How does a binder cover a patch of greasy side chains while also satisfying the charges around it? This site on a bacterial TorD family molecular chaperone poses that problem, with helices that mix nonpolar and charged residues, flanked by loops. The binder is a nanobody, and every mutation below is made in it.

Target: MVNEQTLNLLSAAAEWRLISLLLACPRGDWRPQIAALADEVRDEPLRRAAAAMALEASEGLYHTTFGPGGPAAPREVSHREYVVPGQSLAELLAYYEVFAFHSAIDEPPDHVAVEVDFMAYLCVKQAYAVSRGDQEQSDVAADAARRFVDDHLASIAEPLAKSLAGSGIAYLRLAADSLLRRVGPPRYVVPATGSALPVLLPDESSFACDAAIADDRLPGKPSR

Starting nanobody: EVQLLESGGGEVQPGGSLRLSCAASGFTISDSSMSWYRQAPGKQREWVSVILPSYRTDYAESVKGRFTISRDNAKNTLYLQMSSLRAEDTAVYYCARLQISGGGTKSASWGQGTLVTVKP

The predicted pose of the binder on its target:
Amino acid sequence: MVNEQTLNLLSAAAEWRLISLLLACPRGDWRPQIAALADEVRDEPLRRAAAAMALEASEGLYHTTFGPGGPAAPREVSHREYVVPGQSLAELLAYYEVFAFHSAIDEPPDHVAVEVDFMAYLCVKQAYAVSRGDQEQSDVAADAARRFVDDHLASIAEPLAKSLAGSGIAYLRLAADSLLRRVGPPRYVVPATGSALPVLLPDESSFACDAAIADDRLPGKPSR
Amino acid sequence: EVQLLESGGGEVQPGGSLRLSCAASGFTISDSSMSWYRQAPGKQREWVSVILPSYRTDYAESVKGRFTISRDNAKNTLYLQMSSLRAEDTAVYYCARLQISGGGTKSASWGQGTLVTVKP
Repeated sequence: MVNEQTLNLLSAAAEWRLISLLLACPRGDWRPQIAALADEVRDEPLRRAAAAMALEASEGLYHTTFGPGGPAAPREVSHREYVVPGQSLAELLAYYEVFAFHSAIDEPPDHVAVEVDFMAYLCVKQAYAVSRGDQEQSDVAADAARRFVDDHLASIAEPLAKSLAGSGIAYLRLAADSLLRRVGPPRYVVPATGSALPVLLPDESSFACDAAIADDRLPGKPSR
Repeated sequence: EVQLLESGGGEVQPGGSLRLSCAASGFTISDSSMSWYRQAPGKQREWVSVILPSYRTDYAESVKGRFTISRDNAKNTLYLQMSSLRAEDTAVYYCARLQISGGGTKSASWGQGTLVTVKP
């Protein structure tokens, strides 16, 4: 028997998965997938986003929007002001490792679509745990989701939504807005104390890791 | 107490090779996500490579094809094999341990570093 909490988590998972696919490069046979998810989702903005995607989306449009010189940056590293270049990648990989997550999306670990897909994944794990009466595993999945948002996904959501607001591309605006609604604004507070080590929060380098798109985004802040 | 001790740094000509080592104590290396970072003079520290408990590896674009991360579990030691060295590889190299718990809590430990100098 499937209880209300399990159904709510599976509904949330479908929403995350739809947001992921809306923000992913539309390669392959994406139309049926989007249609199927839209049928499962009750959130009206997401259903509109899915409908808009069917009309607007192309691989070309995606690259114009998210590629070099485009209005929006899809990767976490582009939005991190105080993090050691590349550090986010290492951390993401580690998260994925711990939770046995293997993205089907052919993008870097810190691509917004990948990160969102992880959220979907975690929702499913949580749903499963709940269905089994496994409170410990339910709590583990829930805590991971919350920390992942705070540590990673929140750095992307608001900047992405702002970048896309002026784009004229309805499905992306709707997707980004939906993400933002779920995630909220960046959580990061750069320590004022001048830590001698790279700032990893307590709770915590041009060469090449996506530096071609953005420098480390901590102007005037402690480095090292 | 967790300790990470880097060694194997030195001077090398462009095109040369070095192997860095990081001896770990206070934990089992194979249970952690292990990374190399580097910091060139006057620059921010940057990530170089990672090896995961599963043996999955990844690299910074600048070093792909030239550097190889590995570990020896019996010796509790992390390695960085560096080849085709370039002037821009000059930096202090740091070994780092990253732990993520089941609930997503992060903790990190760092070594003191070993200097690599690539002289033209």

All structures and outcomes here are computed predictions, with no experiment behind them. Each mutant is compared with the incumbent, the best design so far.

## Phenylalanine at 100

Q: In CDR3, Ile100 rests against target Ala94, Tyr95 and Val98. What does p.Ile100Phe do?

A: Predicted binding is sharply reduced. No reliable complex emerges, but the ring may be too bulky for this helical surface.

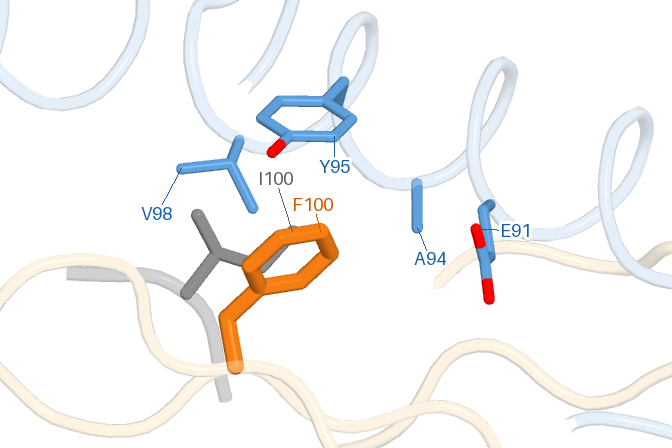
The p.Ile100Phe site, with the old side chain gray, the new one orange, and target Glu91, Ala94, Tyr95 and Val98 blue. In every panel, a dashed line is a polar contact in that particular model; only those that persist from model to model count as bonds in the text.

## Aspartate at 104

Q: The backbone of binder Gly104 hydrogen-bonds to target Tyr95. How does p.Gly104Asp fare?

A: It ranks far worse, and its placement is uncertain. Perhaps that bond needs glycine's small size or flexibility.

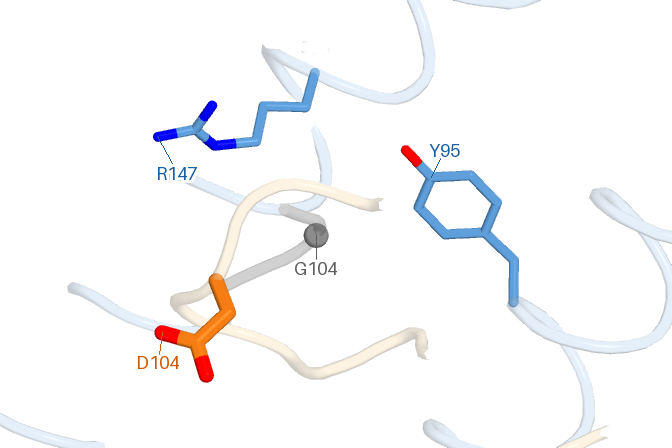
Mutation p.Gly104Asp, overlaid on the incumbent's pose, with target Tyr95 and Arg147.

## Changing CDR1 and CDR2

Q: Binder Ser35 grazes target Ala90, and binder Pro53 lies against target Glu97. What about p.Ser35Trp with p.Pro53Arg?

A: The pair is computed to be highly unfavorable and yields no dependable structure. Added bulk or lost proline rigidity could be responsible.

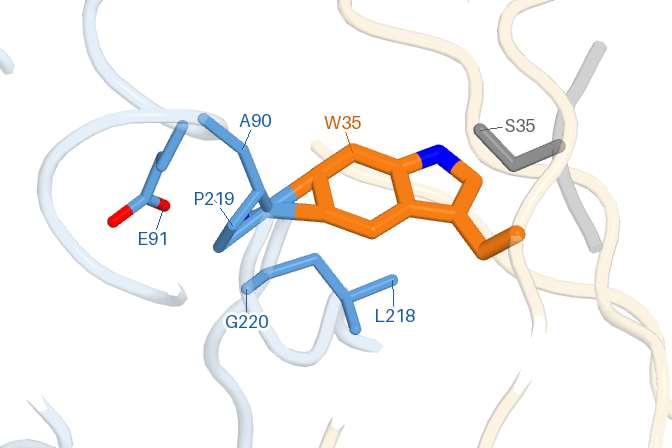
Mutation p.Ser35Trp, with target Ala90, Glu91 and Leu218 to Gly220.

## Histidine at 108

Q: CDR3's Ala108 has no consistent contact with the target. What follows from p.Ala108His?

A: It is predicted to boost binding greatly, and this mutant becomes the incumbent. The nanobody repositions, and its histidine hydrogen-bonds to target Gln87, apparently reaching a polar partner that alanine cannot.

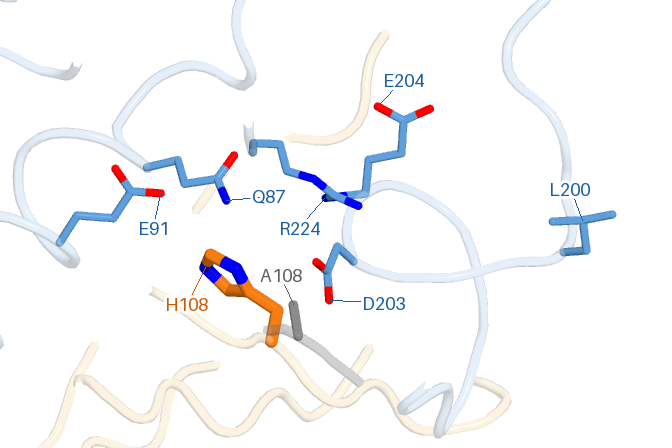
Mutation p.Ala108His, with target residues including Gln87 and Glu91.

## Aspartate at 103

Q: Binder Gly103 uses its backbone to hydrogen-bond with target Arg147 and the backbone of target Ala144. How does p.Gly103Asp compare?

A: Predicted binding is improved, so the mutation stays. Those bonds survive a shift in pose, and the aspartate adds a salt bridge to Arg147. That plausibly outweighs the like charge of nearby target Asp143 and binder Ile100's lost contact with target Val98.

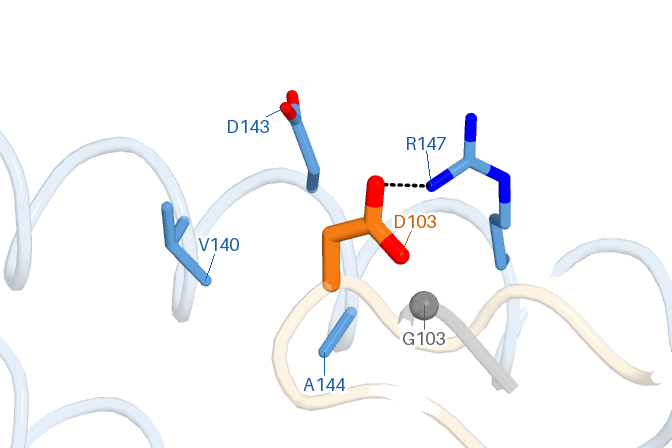
Mutation p.Gly103Asp, with target Val140, Asp143, Ala144 and Arg147.

## Tryptophan at 104

Q: Binder Gly104 still bonds to target Tyr95 through its backbone. What happens with p.Gly104Trp?

A: This mutant ranks far worse and cannot be placed reliably. With both an acid and an aromatic disfavored, there may be no room for a side chain.

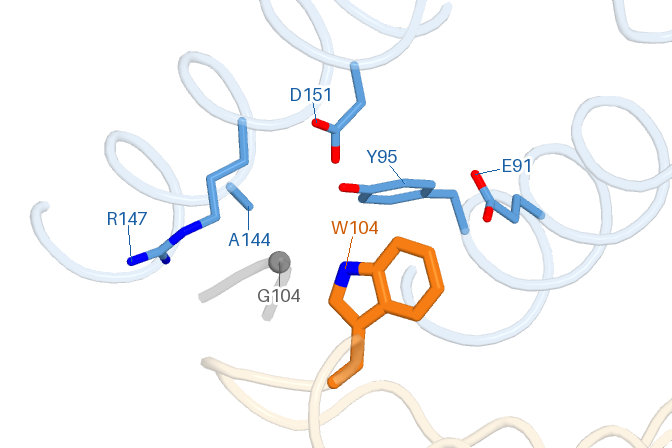
Mutation p.Gly104Trp, overlaid on the incumbent's pose, with target residues including Tyr95 and Arg147.

## Positions 101 and 106

Q: Binder Ser101 brushes target Val98 and Phe99, while binder Lys106 forms salt bridges with target Glu91 and Asp151. What do p.Ser101Phe and p.Lys106Gly do together?

A: They are predicted to diminish binding greatly. In the altered pose, the phenylalanine only skims Val98 and the glycine has no lasting contact. Binder Ile100 regains Val98, and binder Thr105 trades its hydrogen bond to target Arg147 for packing. The lost salt bridges are a likely cost, though neither mutation is isolated.

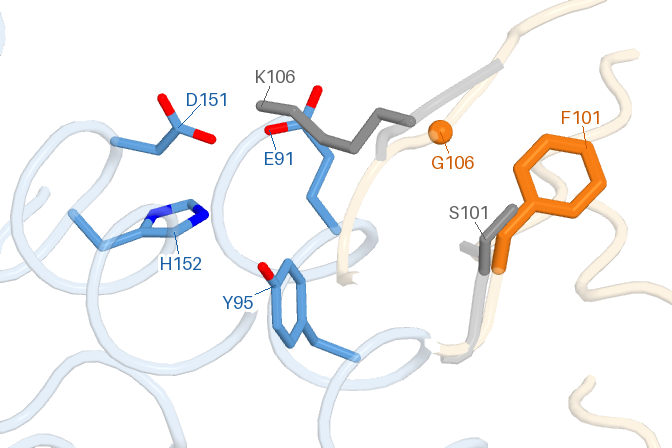
Mutations p.Ser101Phe and p.Lys106Gly, with target Glu91, Tyr95, Asp151 and His152.

## Phenylalanine at 100, in a new background

Q: With His108 and Asp103 in the binder, its Ile100 sits against target Ala94 and Tyr95. How does p.Ile100Phe fare here?

A: Again it is computed to be highly unfavorable, with no trustworthy pose, which suggests a local problem of fit.

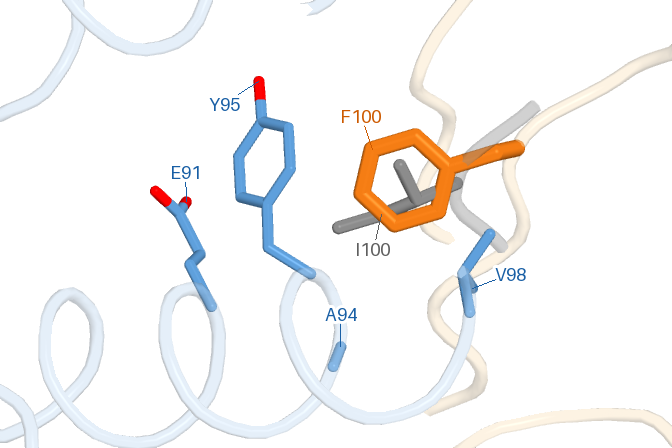
Mutation p.Ile100Phe, overlaid on the incumbent's pose, with target Glu91, Ala94, Tyr95 and Val98.

## Tryptophan at 100

Q: What about p.Ile100Trp, at the same contact with target Ala94 and Tyr95?

A: Predicted binding is steeply reduced, and the complex is poorly defined. Like phenylalanine, tryptophan probably overfills a space that suits isoleucine.

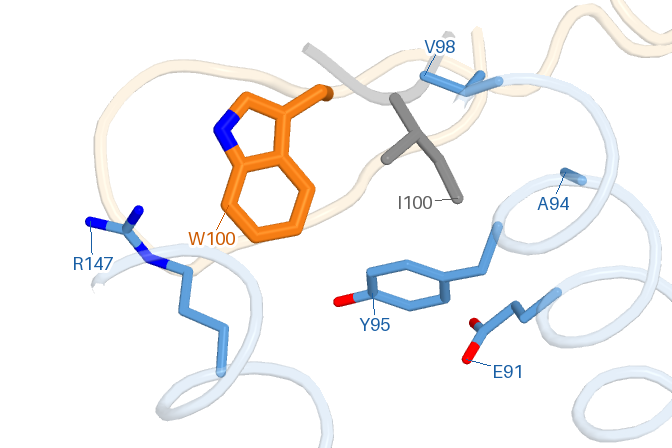
Mutation p.Ile100Trp, overlaid on the incumbent's pose, with target residues including Ala94, Tyr95 and Val98.

## Lysine at 35

Q: Binder Ser35 makes only glancing contact with target Ala90. What is the effect of p.Ser35Lys?

A: The mutant ranks far worse. Lysine also just grazes Ala90, but the nanobody moves and its Thr105 loses a hydrogen bond to target Arg147. The contacts explain little, although crowding would also fit the earlier mutant with tryptophan here.

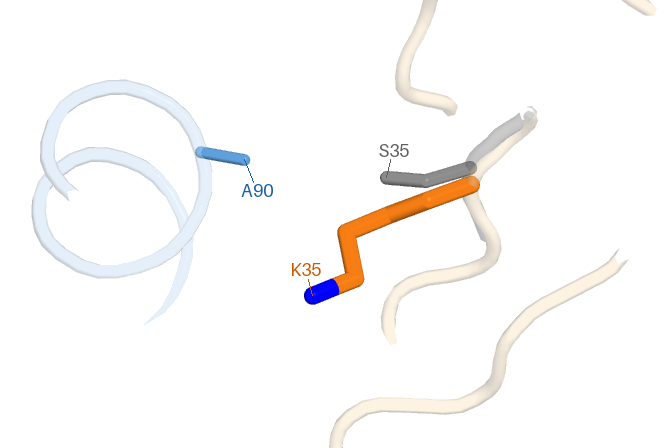
Mutation p.Ser35Lys, with target Ala90.

## Positions 58 and 108

Q: Binder Asp58 leans on target Leu93, and binder His108 now only brushes target Gln87 and Glu91. What comes of p.Asp58Ala plus p.His108Tyr?

A: The combination is computed to be favorable, and both mutations join the incumbent. As the pose adjusts, the tyrosine hydrogen-bonds to Gln87 and Glu91, nestles against them and target Ala192 and Ser195, and pairs its backbone with that of target Thr193. The alanine hardly reaches Leu93. Bridging helix and loop may help, as may removing a charge beside leucine, but the credit cannot be divided.

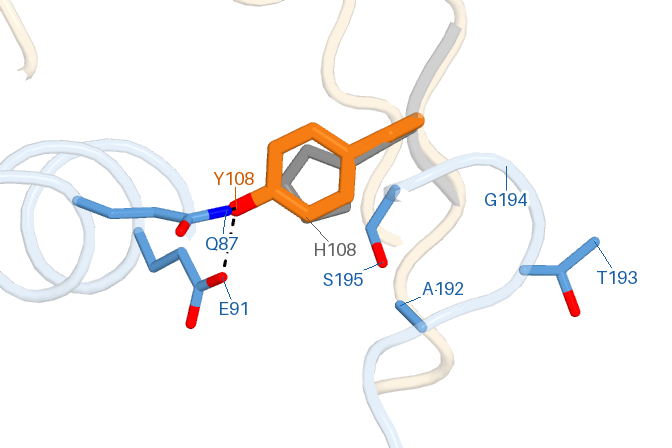
Mutation p.His108Tyr, with the old binder overlaid on the new pose, beside target Gln87, Glu91 and Ala192 to Ser195.

## Methionine at 57

Q: CDR2's Thr57 has no regular partner on the target. What does p.Thr57Met do?

A: Predicted binding is essentially unchanged, so threonine stays. The pose shifts and methionine skims target Pro219 and Gly220, probably too lightly to matter.

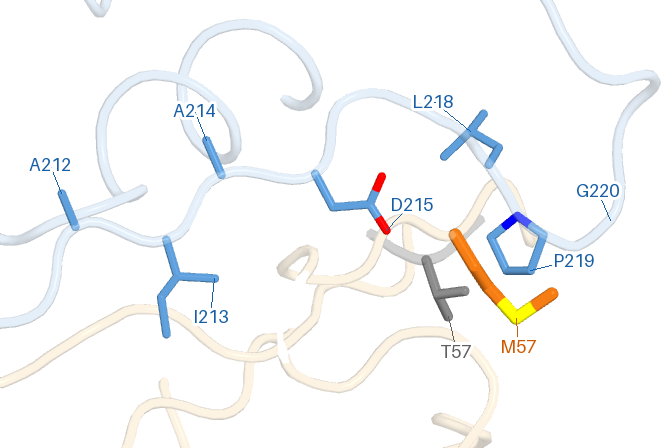
Mutation p.Thr57Met, with target residues including Pro219 and Gly220.

## Asparagine at 106

Q: Binder Lys106 lies against target Glu91 and Asp151, pairing with their charges. How does p.Lys106Asn rank?

A: It ranks worse. Asparagine makes only faint contact with those acids and target Tyr95, and the repositioned binder loses its Asp103 salt bridge to target Arg147. As with glycine earlier, lysine's reach and charge seem to be missed.

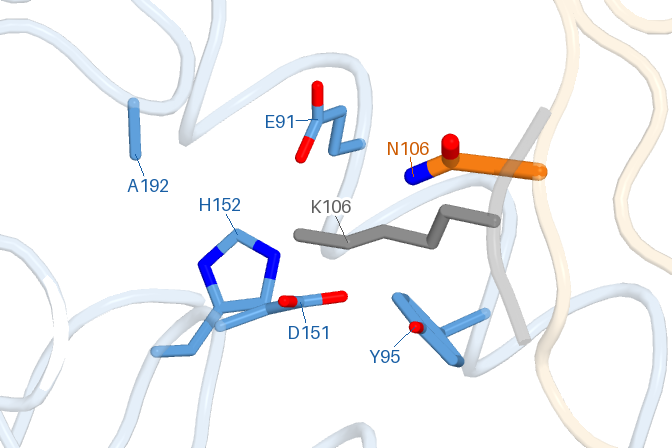
Mutation p.Lys106Asn, with target residues including Glu91, Tyr95 and Asp151.

## Isoleucine at 102

Q: Binder Gly102 lightly contacts target Phe99, Val140 and Ala144. What happens with p.Gly102Ile?

A: It ranks about the same, and the incumbent stands. Isoleucine settles against Val140, and a shift separates binder Asp103 from target Asp143. The contacts do not explain why this brings no gain.

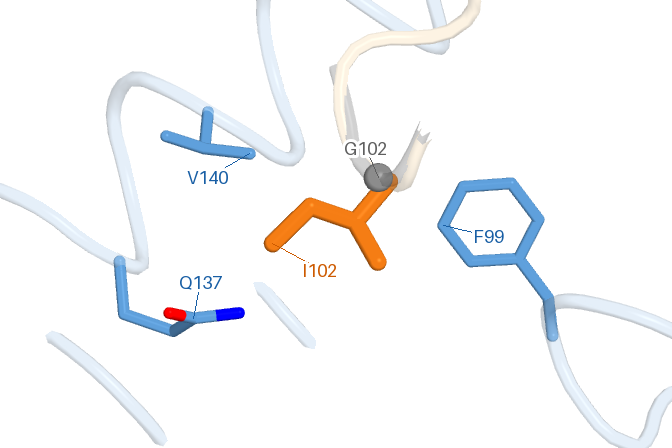
Mutation p.Gly102Ile, with target Phe99, Gln137 and Val140.

## What this target wants

The best design carries p.Asp58Ala, p.Gly103Asp and p.Ala108Tyr. It ranks far better than the start, and its interface is confidently predicted.

Final nanobody: EVQLLESGGGEVQPGGSLRLSCAASGFTISDSSMSWYRQAPGKQREWVSVILPSYRTAYAESVKGRFTISRDNAKNTLYLQMSSLRAEDTAVYYCARLQISGDGTKSYSWGQGTLVTVKP

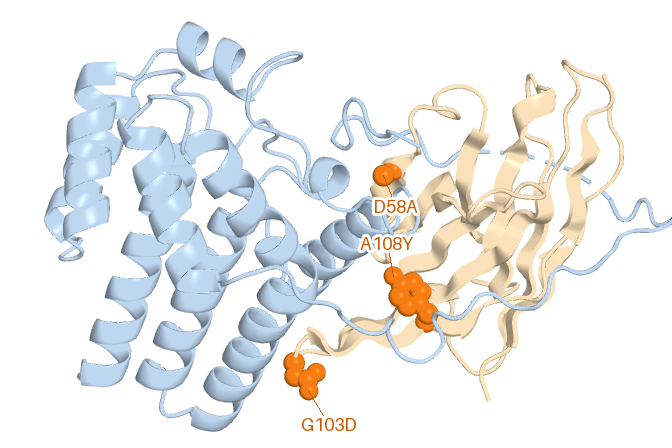
The final complex, with the target pale blue, the binder pale orange and side chains that differ from the start as orange spheres.

The predictions favor a CDR3 with compact, nonpolar isoleucine at 100 against target Ala94 and Tyr95, and glycine at 104. Around these they favor complementary charges: aspartate at 103 for target Arg147, and lysine at 106 for target Glu91 and Asp151. Position 108 suits a hydrogen-bonding ring facing target Gln87, with tyrosine ranking best when accompanied by alanine at 58.

The modelled interface also rests on binder Tyr37, Arg45 and Trp47 along target Val84 to Gln87, and binder Leu52 to Ser54 around target Glu97, though none is varied alone.

The predictions argue against aromatics at binder position 100, side chains at 104, large residues at 35 and short, neutral ones at 106.